The nanobody covered a largely helical surface on the primase C-terminal 2 domain-containing protein from Nocardia, where acidic side chains lay among histidine, isoleucine and tryptophan. All structures and changes in binding described here were computed, and none was checked by measurement.

Target sequence: MTHDEVISVLQTAATYDGRKPADSLIDAWTQAAWRAGWSYDDALDAVHQHYSASTDWIMPGHVTKLIRTGGNSPQWQE

Starting nanobody: EVQLVESGGGVVQPGGSLRLSCAASGSIGSITAMAWYRQAPGKQRELVALIFSNGDTISADSVKGRFTISRVNAKDTVYLQMNSLRPEDTALYYCYMHIRRRSTHYFYWGQGTLVTVSS

Predicted starting complex, target first:
Amino acid sequence: MTHDEVISVLQTAATYDGRKPADSLIDAWTQAAWRAGWSYDDALDAVHQHYSASTDWIMPGHVTKLIRTGGNSPQWQE
Amino acid sequence: EVQLVESGGGVVQPGGSLRLSCAASGSIGSITAMAWYRQAPGKQRELVALIFSNGDTISADSVKGRFTISRVNAKDTVYLQMNSLRPEDTALYYCYMHIRRRSTHYFYWGQGTLVTVSS
Repeated sequence: MTHDEVISVLQTAATYDGRKPADSLIDAWTQAAWRAGWSYDDALDAVHQHYSASTDWIMPGHVTKLIRTGGNSPQWQE
Repeated sequence: EVQLVESGGGVVQPGGSLRLSCAASGSIGSITAMAWYRQAPGKQRELVALIFSNGDTISADSVKGRFTISRVNAKDTVYLQMNSLRPEDTALYYCYMHIRRRSTHYFYWGQGTLVTVSS
């Protein structure tokens, strides 16, 4: 996932919660996305899924957990 | 308008070194991230290394210990020092910069500089 795609994911989250994408927030999400190996489509789906079921402010840990556990158990994936 | 100018690519023997450079020209806003990506034929573009405005870096596991990204903020320039080059490092190397002006995000890509590692 490219750096500009990380910014797009963060902007999508901001549509729900109204946060402003400050440089430090962009840097933190870039770091998290790289460490967890997000794909763009999976990360985007995770943001929408989170805000369909929660009012909690989304954090990178929520995205990672949703990607890893959002119906995709390791033994279920062939 | 901002333009990225890459240089430093070429042909080198395995174990050799190259230094890539990329300079931004034009009226520059706040540069928040600079990076190098690479793409080999038939493969997806991959991150090689990224440097944040605070100097923190991330890099691909395949290049850790061999490649070093650095930036010179006063010159709006990013470098990639490539040591211990291997044939699998052969790719087109792209410079990337994220520039923010007020609340607007701009993403710039270079045209690429070719690195060929062959005996």

Numbering runs sequentially along each chain, not by an antibody scheme. The binder's CDR2 lay against target D27, T30, Q31 and W34, and its CDR3 against H3, D4, I7 and D23. CDR1 also touched H3 and D23, while framework residues met T2, H3 and W34. Each round mutated the parent sequence, the best design up to that point.

Round 1 combined T32Y, S59N and Y96N. Binder T32 had rested against target D23, S59 had grazed W34, and Y96 had packed against H3 and D4, hydrogen-bonding to H3 and the D4 backbone. With these mutations, predicted affinity fell sharply. No reliable pose emerged, though the short asparagine plausibly could not reach the tyrosine's partners.

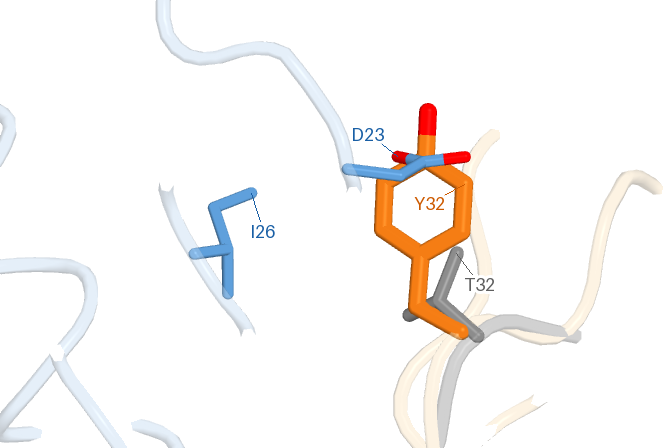
T32Y beside target D23 and I26, with the old side chain gray, the new one orange and target residues blue. The close-ups each come from a single predicted structure, whose polar contacts are dashed; the text goes by what most predictions agree on, which may be fewer bonds.

Round 2 introduced T32K, F52S and S59W. The binder's F52 had lain across target D27, T30 and Q31, with T32 at D23 and S59 near W34. Per the model, recognition was probably much impaired, and the placement was uncertain. Any attraction between lysine and D23 may have been outweighed by losing the phenyl ring.

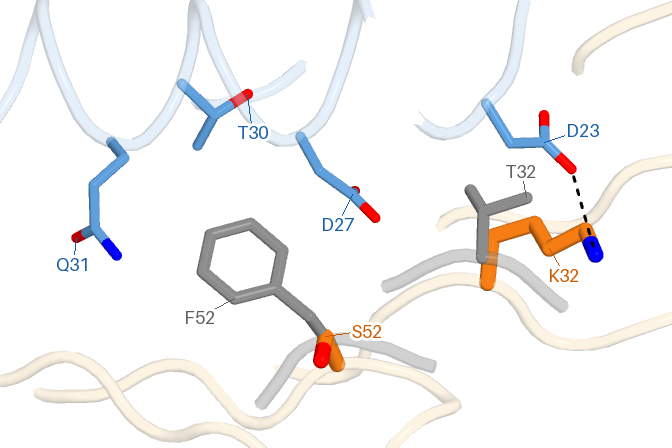
F52S and T32K with target D23, D27, T30 and Q31.

Round 3 brought L50Y, I58F and Y96W to side chains that had contacted target H3, W34 and the H3–D4 pair, respectively. This variant was predicted to bind far less tightly than the parent sequence. It had no dependable pose; larger rings at both 50 and 96 may have crowded H3.

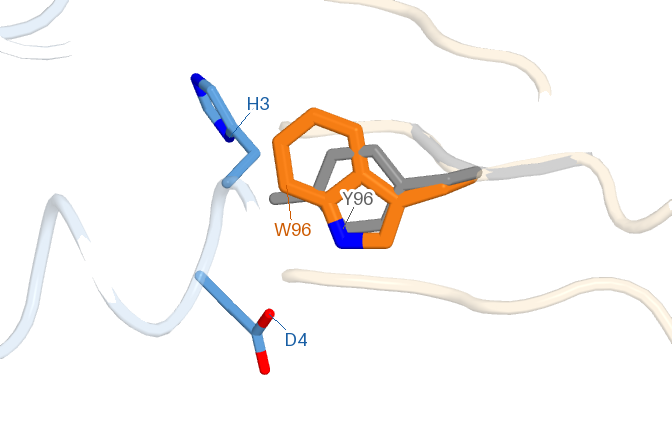
Y96W with target H3 and D4.

Round 4 tested L50T, S53Y and F107Y. Binder L50 had touched target H3, F107 had packed against D4 and I7, and S53 had no lasting partner. Computed affinity dropped steeply, and the binder could not be placed with confidence. Threonine may have offered H3 too little nonpolar surface, although either tyrosine could also have interfered.

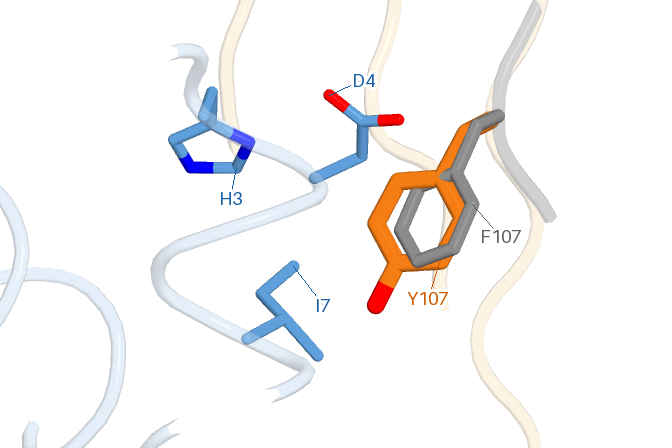
F107Y with target H3, D4 and I7.

In round 5, A33N and Y96H changed residues lying against target H3, and S59F changed the serine near W34. The model suggested a severe loss of recognition, with no settled geometry. Histidine is aromatic and can hydrogen-bond, but perhaps lacked tyrosine's reach.

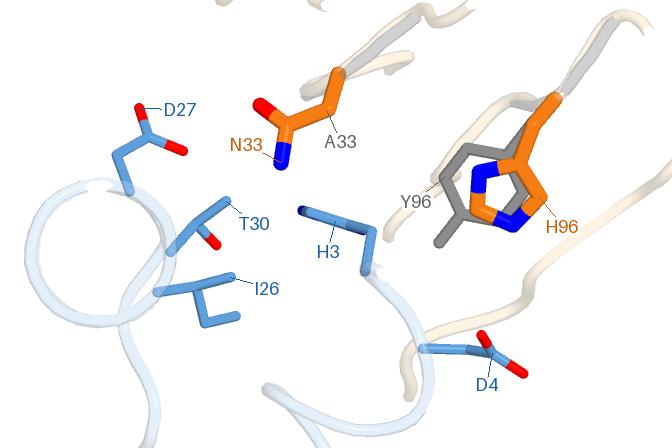
Y96H and A33N with target H3, D4, I26, D27 and T30.

Round 6 applied T32E beside target D23, with L50K and Y96F where the old side chains had flanked H3. Much weaker binding was predicted. The pose was unresolved, and each mutation had a possible cost: like charges meeting at D23, a charge replacing nonpolar packing, and the removal of the hydroxyl at 96.

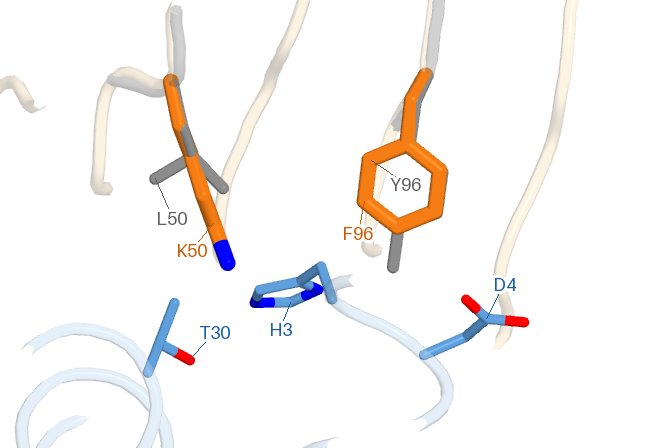
Y96F and L50K with target H3, D4 and T30.

Round 7 joined F52W, S59K and F107Y. The binder's phenylalanines had covered target D27, T30 and Q31 (F52) and D4 and I7 (F107), while S59 had brushed W34. Predicted affinity declined heavily, without a trustworthy pose. Both sites stayed aromatic, so shape may have mattered more than chemical class.

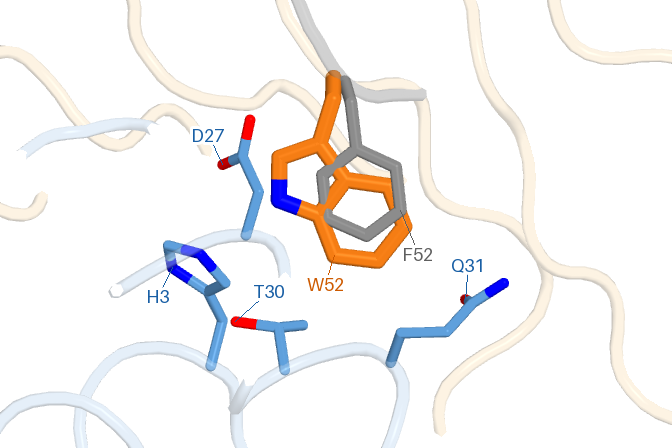
F52W with target H3, D27, T30 and Q31.

Round 8 combined N54R, S59D and F107R. Binder N54 had no steady partner, S59 had skimmed target W34, and F107 had packed against D4 and I7. Per the model, the set probably enhanced recognition, and it became the parent sequence.

R107 kept the packing while adding a salt bridge to D4 and a hydrogen bond to its backbone. Arginine seemed suited to this spot because its aliphatic stem can lie against isoleucine while its charged tip meets aspartate. R54 still had no steady partner, and D59 hardly touched W34. Elsewhere, binder I58 gained contact with target Q31, and H105 packed against I26 and hydrogen-bonded to the P21 backbone. F107R offered the clearest explanation, but was not tested alone.

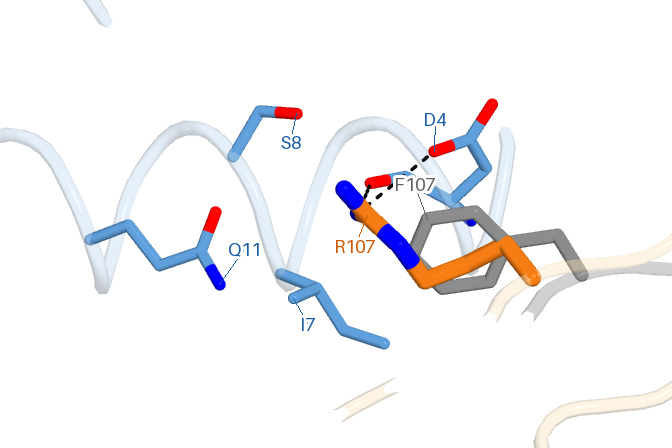
F107R with target D4, I7, S8 and Q11.

Round 9 made T32I, D59T and Y96W, at the binder's contacts with target D23, the edge of W34, and H3 and D4. The variant was predicted to bind far less tightly than the new parent sequence, and its pose was doubtful. As in round 3, tryptophan may have been unable to reproduce the hydrogen bonds of Y96.

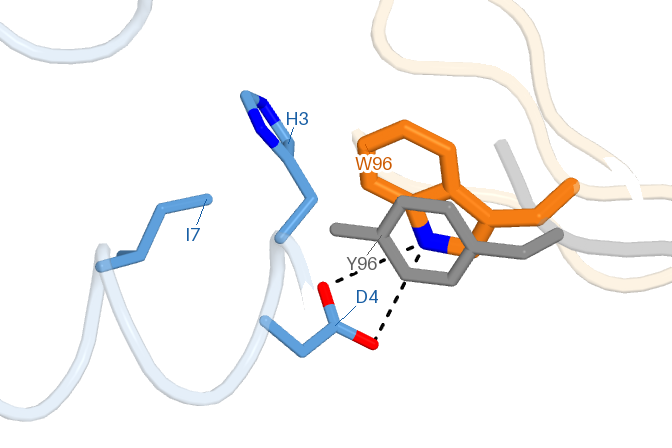
Y96W with target H3, D4 and I7.

Round 10 tried F52L, Y96G and R107K. Binder F52 had covered target D27, T30 and Q31, Y96 had engaged H3 and D4, and R107 had paired with D4. Computed affinity fell a long way, leaving no credible pose. Glycine removed a whole side chain, and lysine, though still positive, lacks arginine's broad hydrogen-bonding tip; either could have loosened the hold on D4.

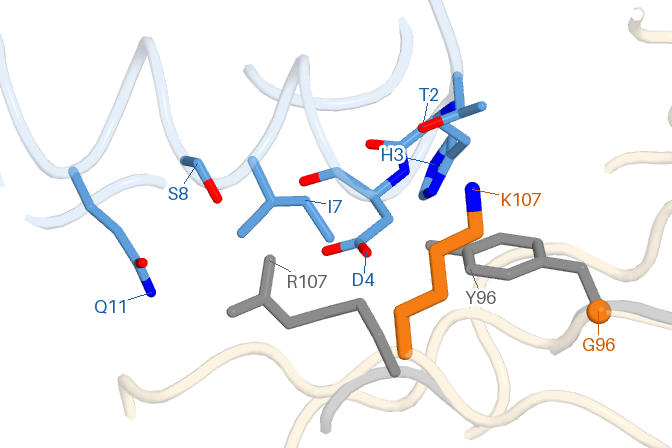
R107K and Y96G with target T2, H3, D4, I7, S8 and Q11.

Round 11 paired F52L, on the same target patch, with R102D and T104Y at CDR3 positions that had no steady contacts. The model indicated improved recognition, and all three mutations passed into the parent sequence.

L52 still packed against target D27, T30 and Q31. Next to it, binder S53 now hydrogen-bonded to D27 through both side chain and backbone, and R54 did so through its backbone, while H98 lost a contact with I26. The smaller leucine may have let CDR2 settle closer to D27. D102 and Y104 remained without steady partners, so the contacts did not explain any part they played. The result also suggested that the loss in round 10 owed more to the mutations accompanying F52L.

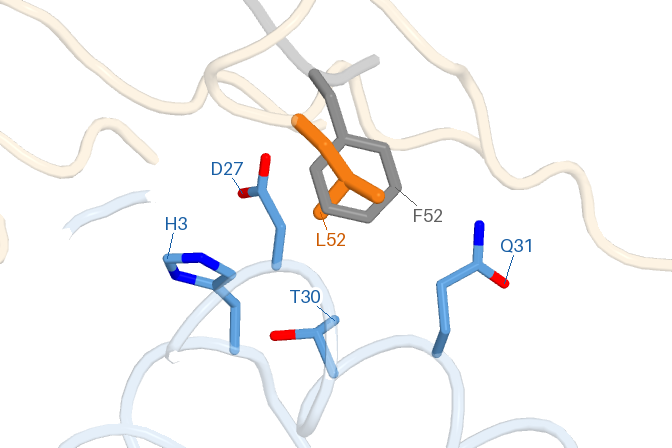
F52L with target H3, D27, T30 and Q31.

Round 12 introduced L50H, S53T and Y96D. Binder L50 and Y96 had bordered target H3, and S53 had bonded to D27. Predicted binding was far weaker, with no clear placement. Aspartate at 96 would have put a negative charge near target D4, a likely repulsion.

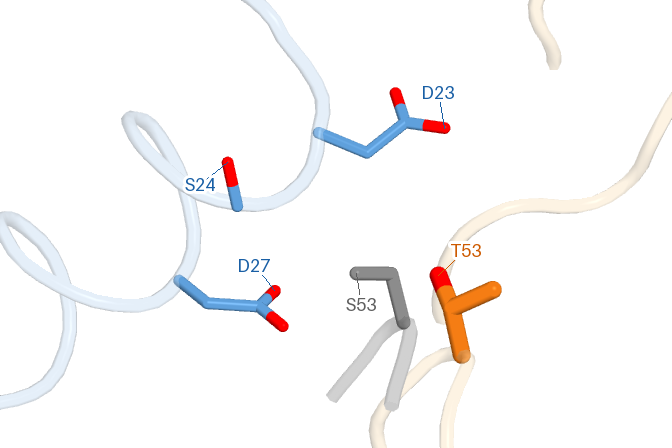
S53T with target D23, S24 and D27.

Round 13 brought L52Y, S53H and H98F. The binder's L52 and S53 had met the target around D27, and H98 had packed against H3 and I7. Modelled affinity dropped greatly, and no convincing complex formed. Adjacent rings in CDR2 may have pushed its backbone away from D27.

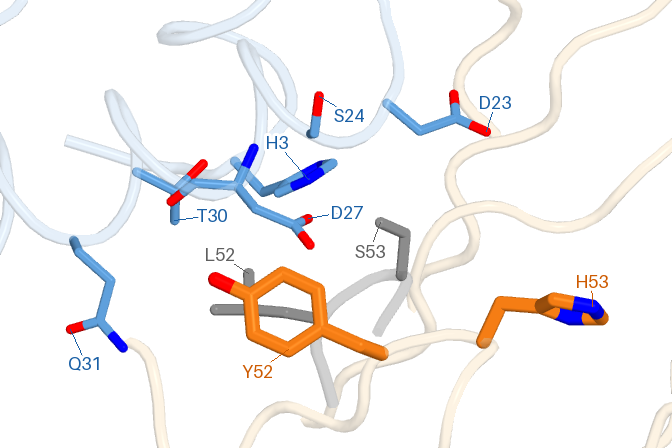
L52Y and S53H with target H3, D23, S24, D27, T30 and Q31.

Round 14 tested T32A, R54M and I58W. Binder T32 had touched target D23, the R54 backbone had bonded to D27, and I58 had nestled against T30, Q31 and W34. Recognition was probably badly impaired, per the model, and the pose was indeterminate. Methionine could in principle keep a backbone bond, making the bulky tryptophan or the trimmed threonine likelier causes.

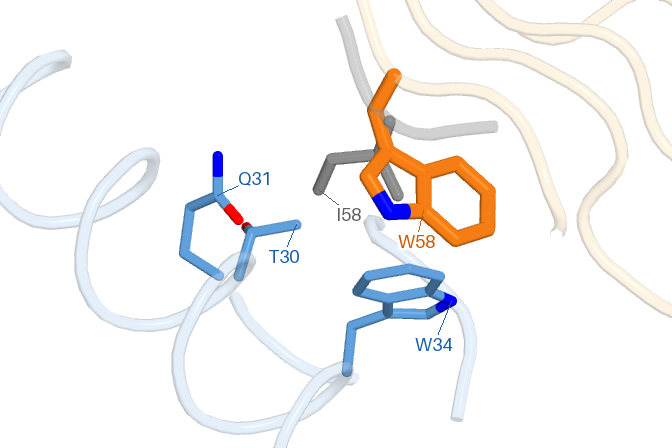
I58W with target T30, Q31 and W34.

Round 15 combined A33T, I58E and H105Y. Binder A33 had abutted target H3, I58 had lain by W34, and H105 had packed against I7 and I26 while bonding to the P21 backbone. The variant was expected to bind far more weakly and lacked a firm pose. Glutamate may have suited the nonpolar contact poorly, and tyrosine may have overshot P21.

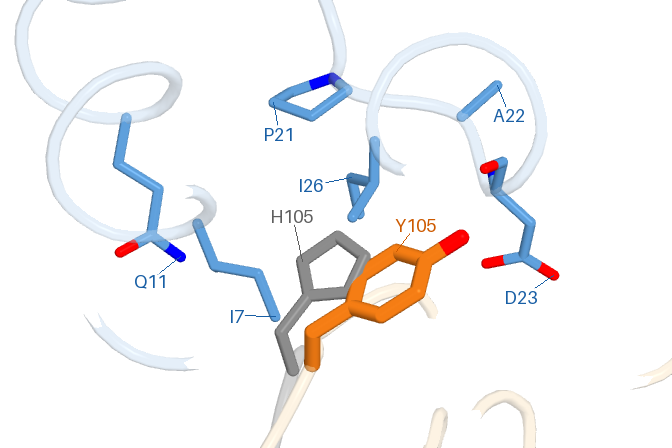
H105Y with target I7, Q11, P21, D23 and I26.

Round 16 applied L50Q, R100N and R107H. Binder L50 had touched target H3, and R100 had formed a salt bridge with D23. R107 had bridged to D4, packed against I7 and, in this parent sequence, hydrogen-bonded to S8. Predicted affinity fell steeply. No pose was secure, plausibly because shorter, largely neutral side chains could sustain neither salt bridge.

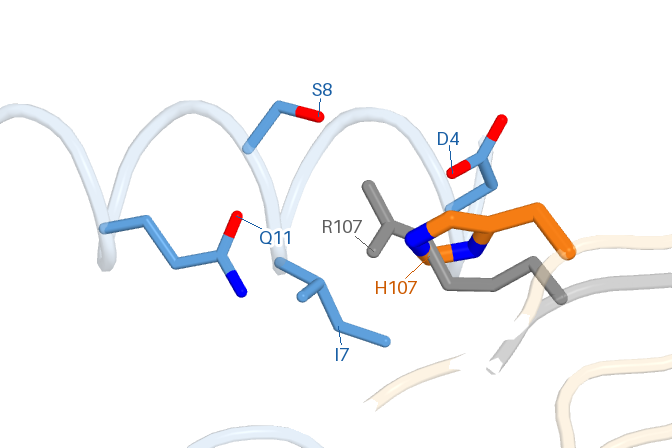
R107H with target D4, I7, S8 and Q11.

Round 17 made L52D and S53T, where the binder had met target D27, and Y96L, where it had bonded to H3 and D4. The model pointed to much poorer recognition and an uncertain orientation. D52 may have repelled D27, and a leucine side chain cannot hydrogen-bond.

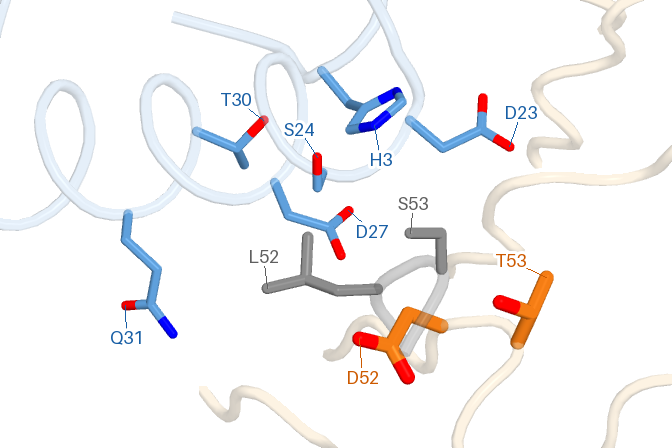
L52D and S53T with target H3, D23, S24, D27, T30 and Q31.

Round 18 joined D59R, Y96I and R100Y. Binder D59 had grazed target W34, Y96 had engaged H3 and D4, and R100 had paired with D23. Computed binding was far weaker than for the parent sequence, with no reliable pose. Polar links to separate parts of the target had probably been lost together.

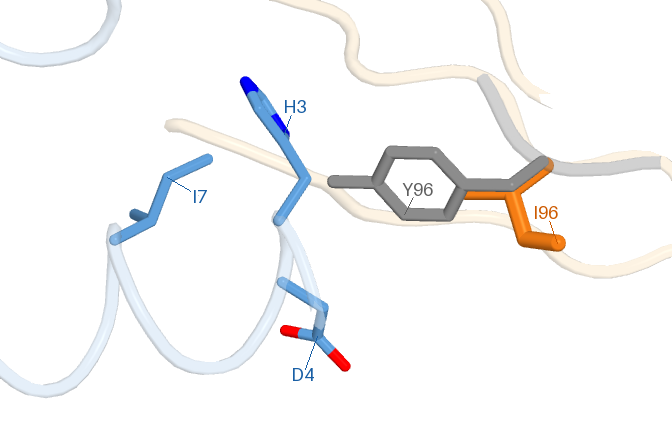
Y96I with target H3, D4 and I7.

Round 19 tried L50I, L52S and R54N. Binder L50 had packed against target H3 and L52 against D27, T30 and Q31, while the R54 backbone had bonded to D27. Predicted affinity fell markedly, and the placement was unresolved. As in round 2, serine at 52 may have been too small to cover its patch.

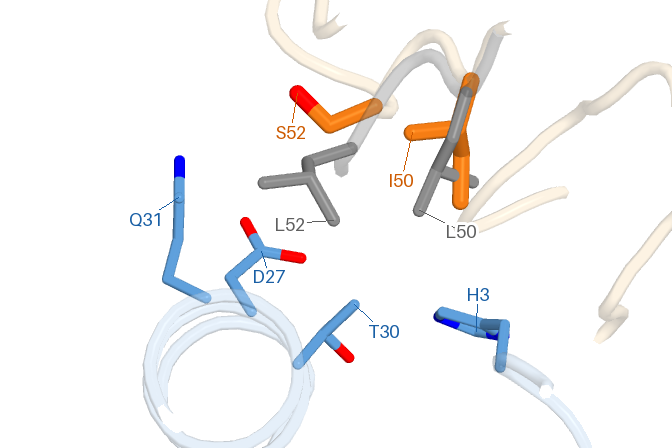
L52S and L50I with target H3, D27, T30 and Q31.

The best design overall came from round 11 and carried F52L, N54R, S59D, R102D, T104Y and F107R. It was predicted to bind far better than the starting nanobody, although its modelled interface was only moderately confident.

Final sequence: EVQLVESGGGVVQPGGSLRLSCAASGSIGSITAMAWYRQAPGKQRELVALILSRGDTIDADSVKGRFTISRVNAKDTVYLQMNSLRPEDTALYYCYMHIRRDSYHYRYWGQGTLVTVSS

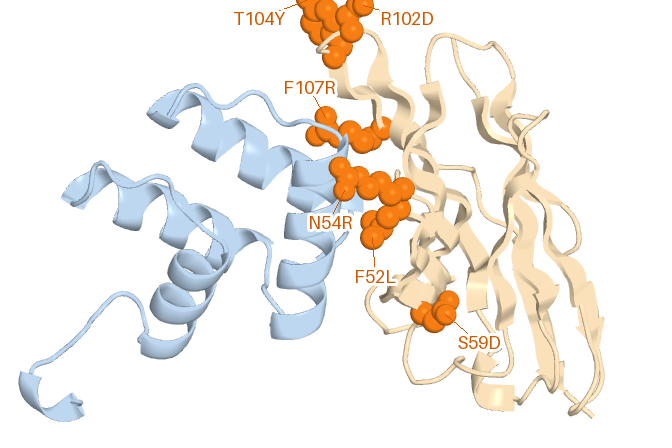
The final complex, with the target pale blue, the binder pale orange and side chains that differ from the start as orange spheres.

The predictions favored a binder that met the target's aspartates with matched partners: arginine at 107 for D4, arginine at 100 for D23, and serine at 53, with the neighboring backbone, for D27. They favored keeping tyrosine at 96 against H3 and D4, since every variant that replaced it fared far worse. Medium-sized nonpolar side chains suited the packing sites, with leucine at 50 against H3, leucine at 52 across D27, T30 and Q31, and isoleucine at 58 beside W34. Histidines at 98 and 105 covered I7, small T32 and A33 touched D23 and H3, and framework Y37, L47 and W109 completed the interface.

The predictions disfavored extra bulk at the packing sites, serine at 52, acidic side chains facing the aspartates, and replacement of the salt-bridging arginines. Because mutations always came in groups, these preferences remain inferences about the individual positions.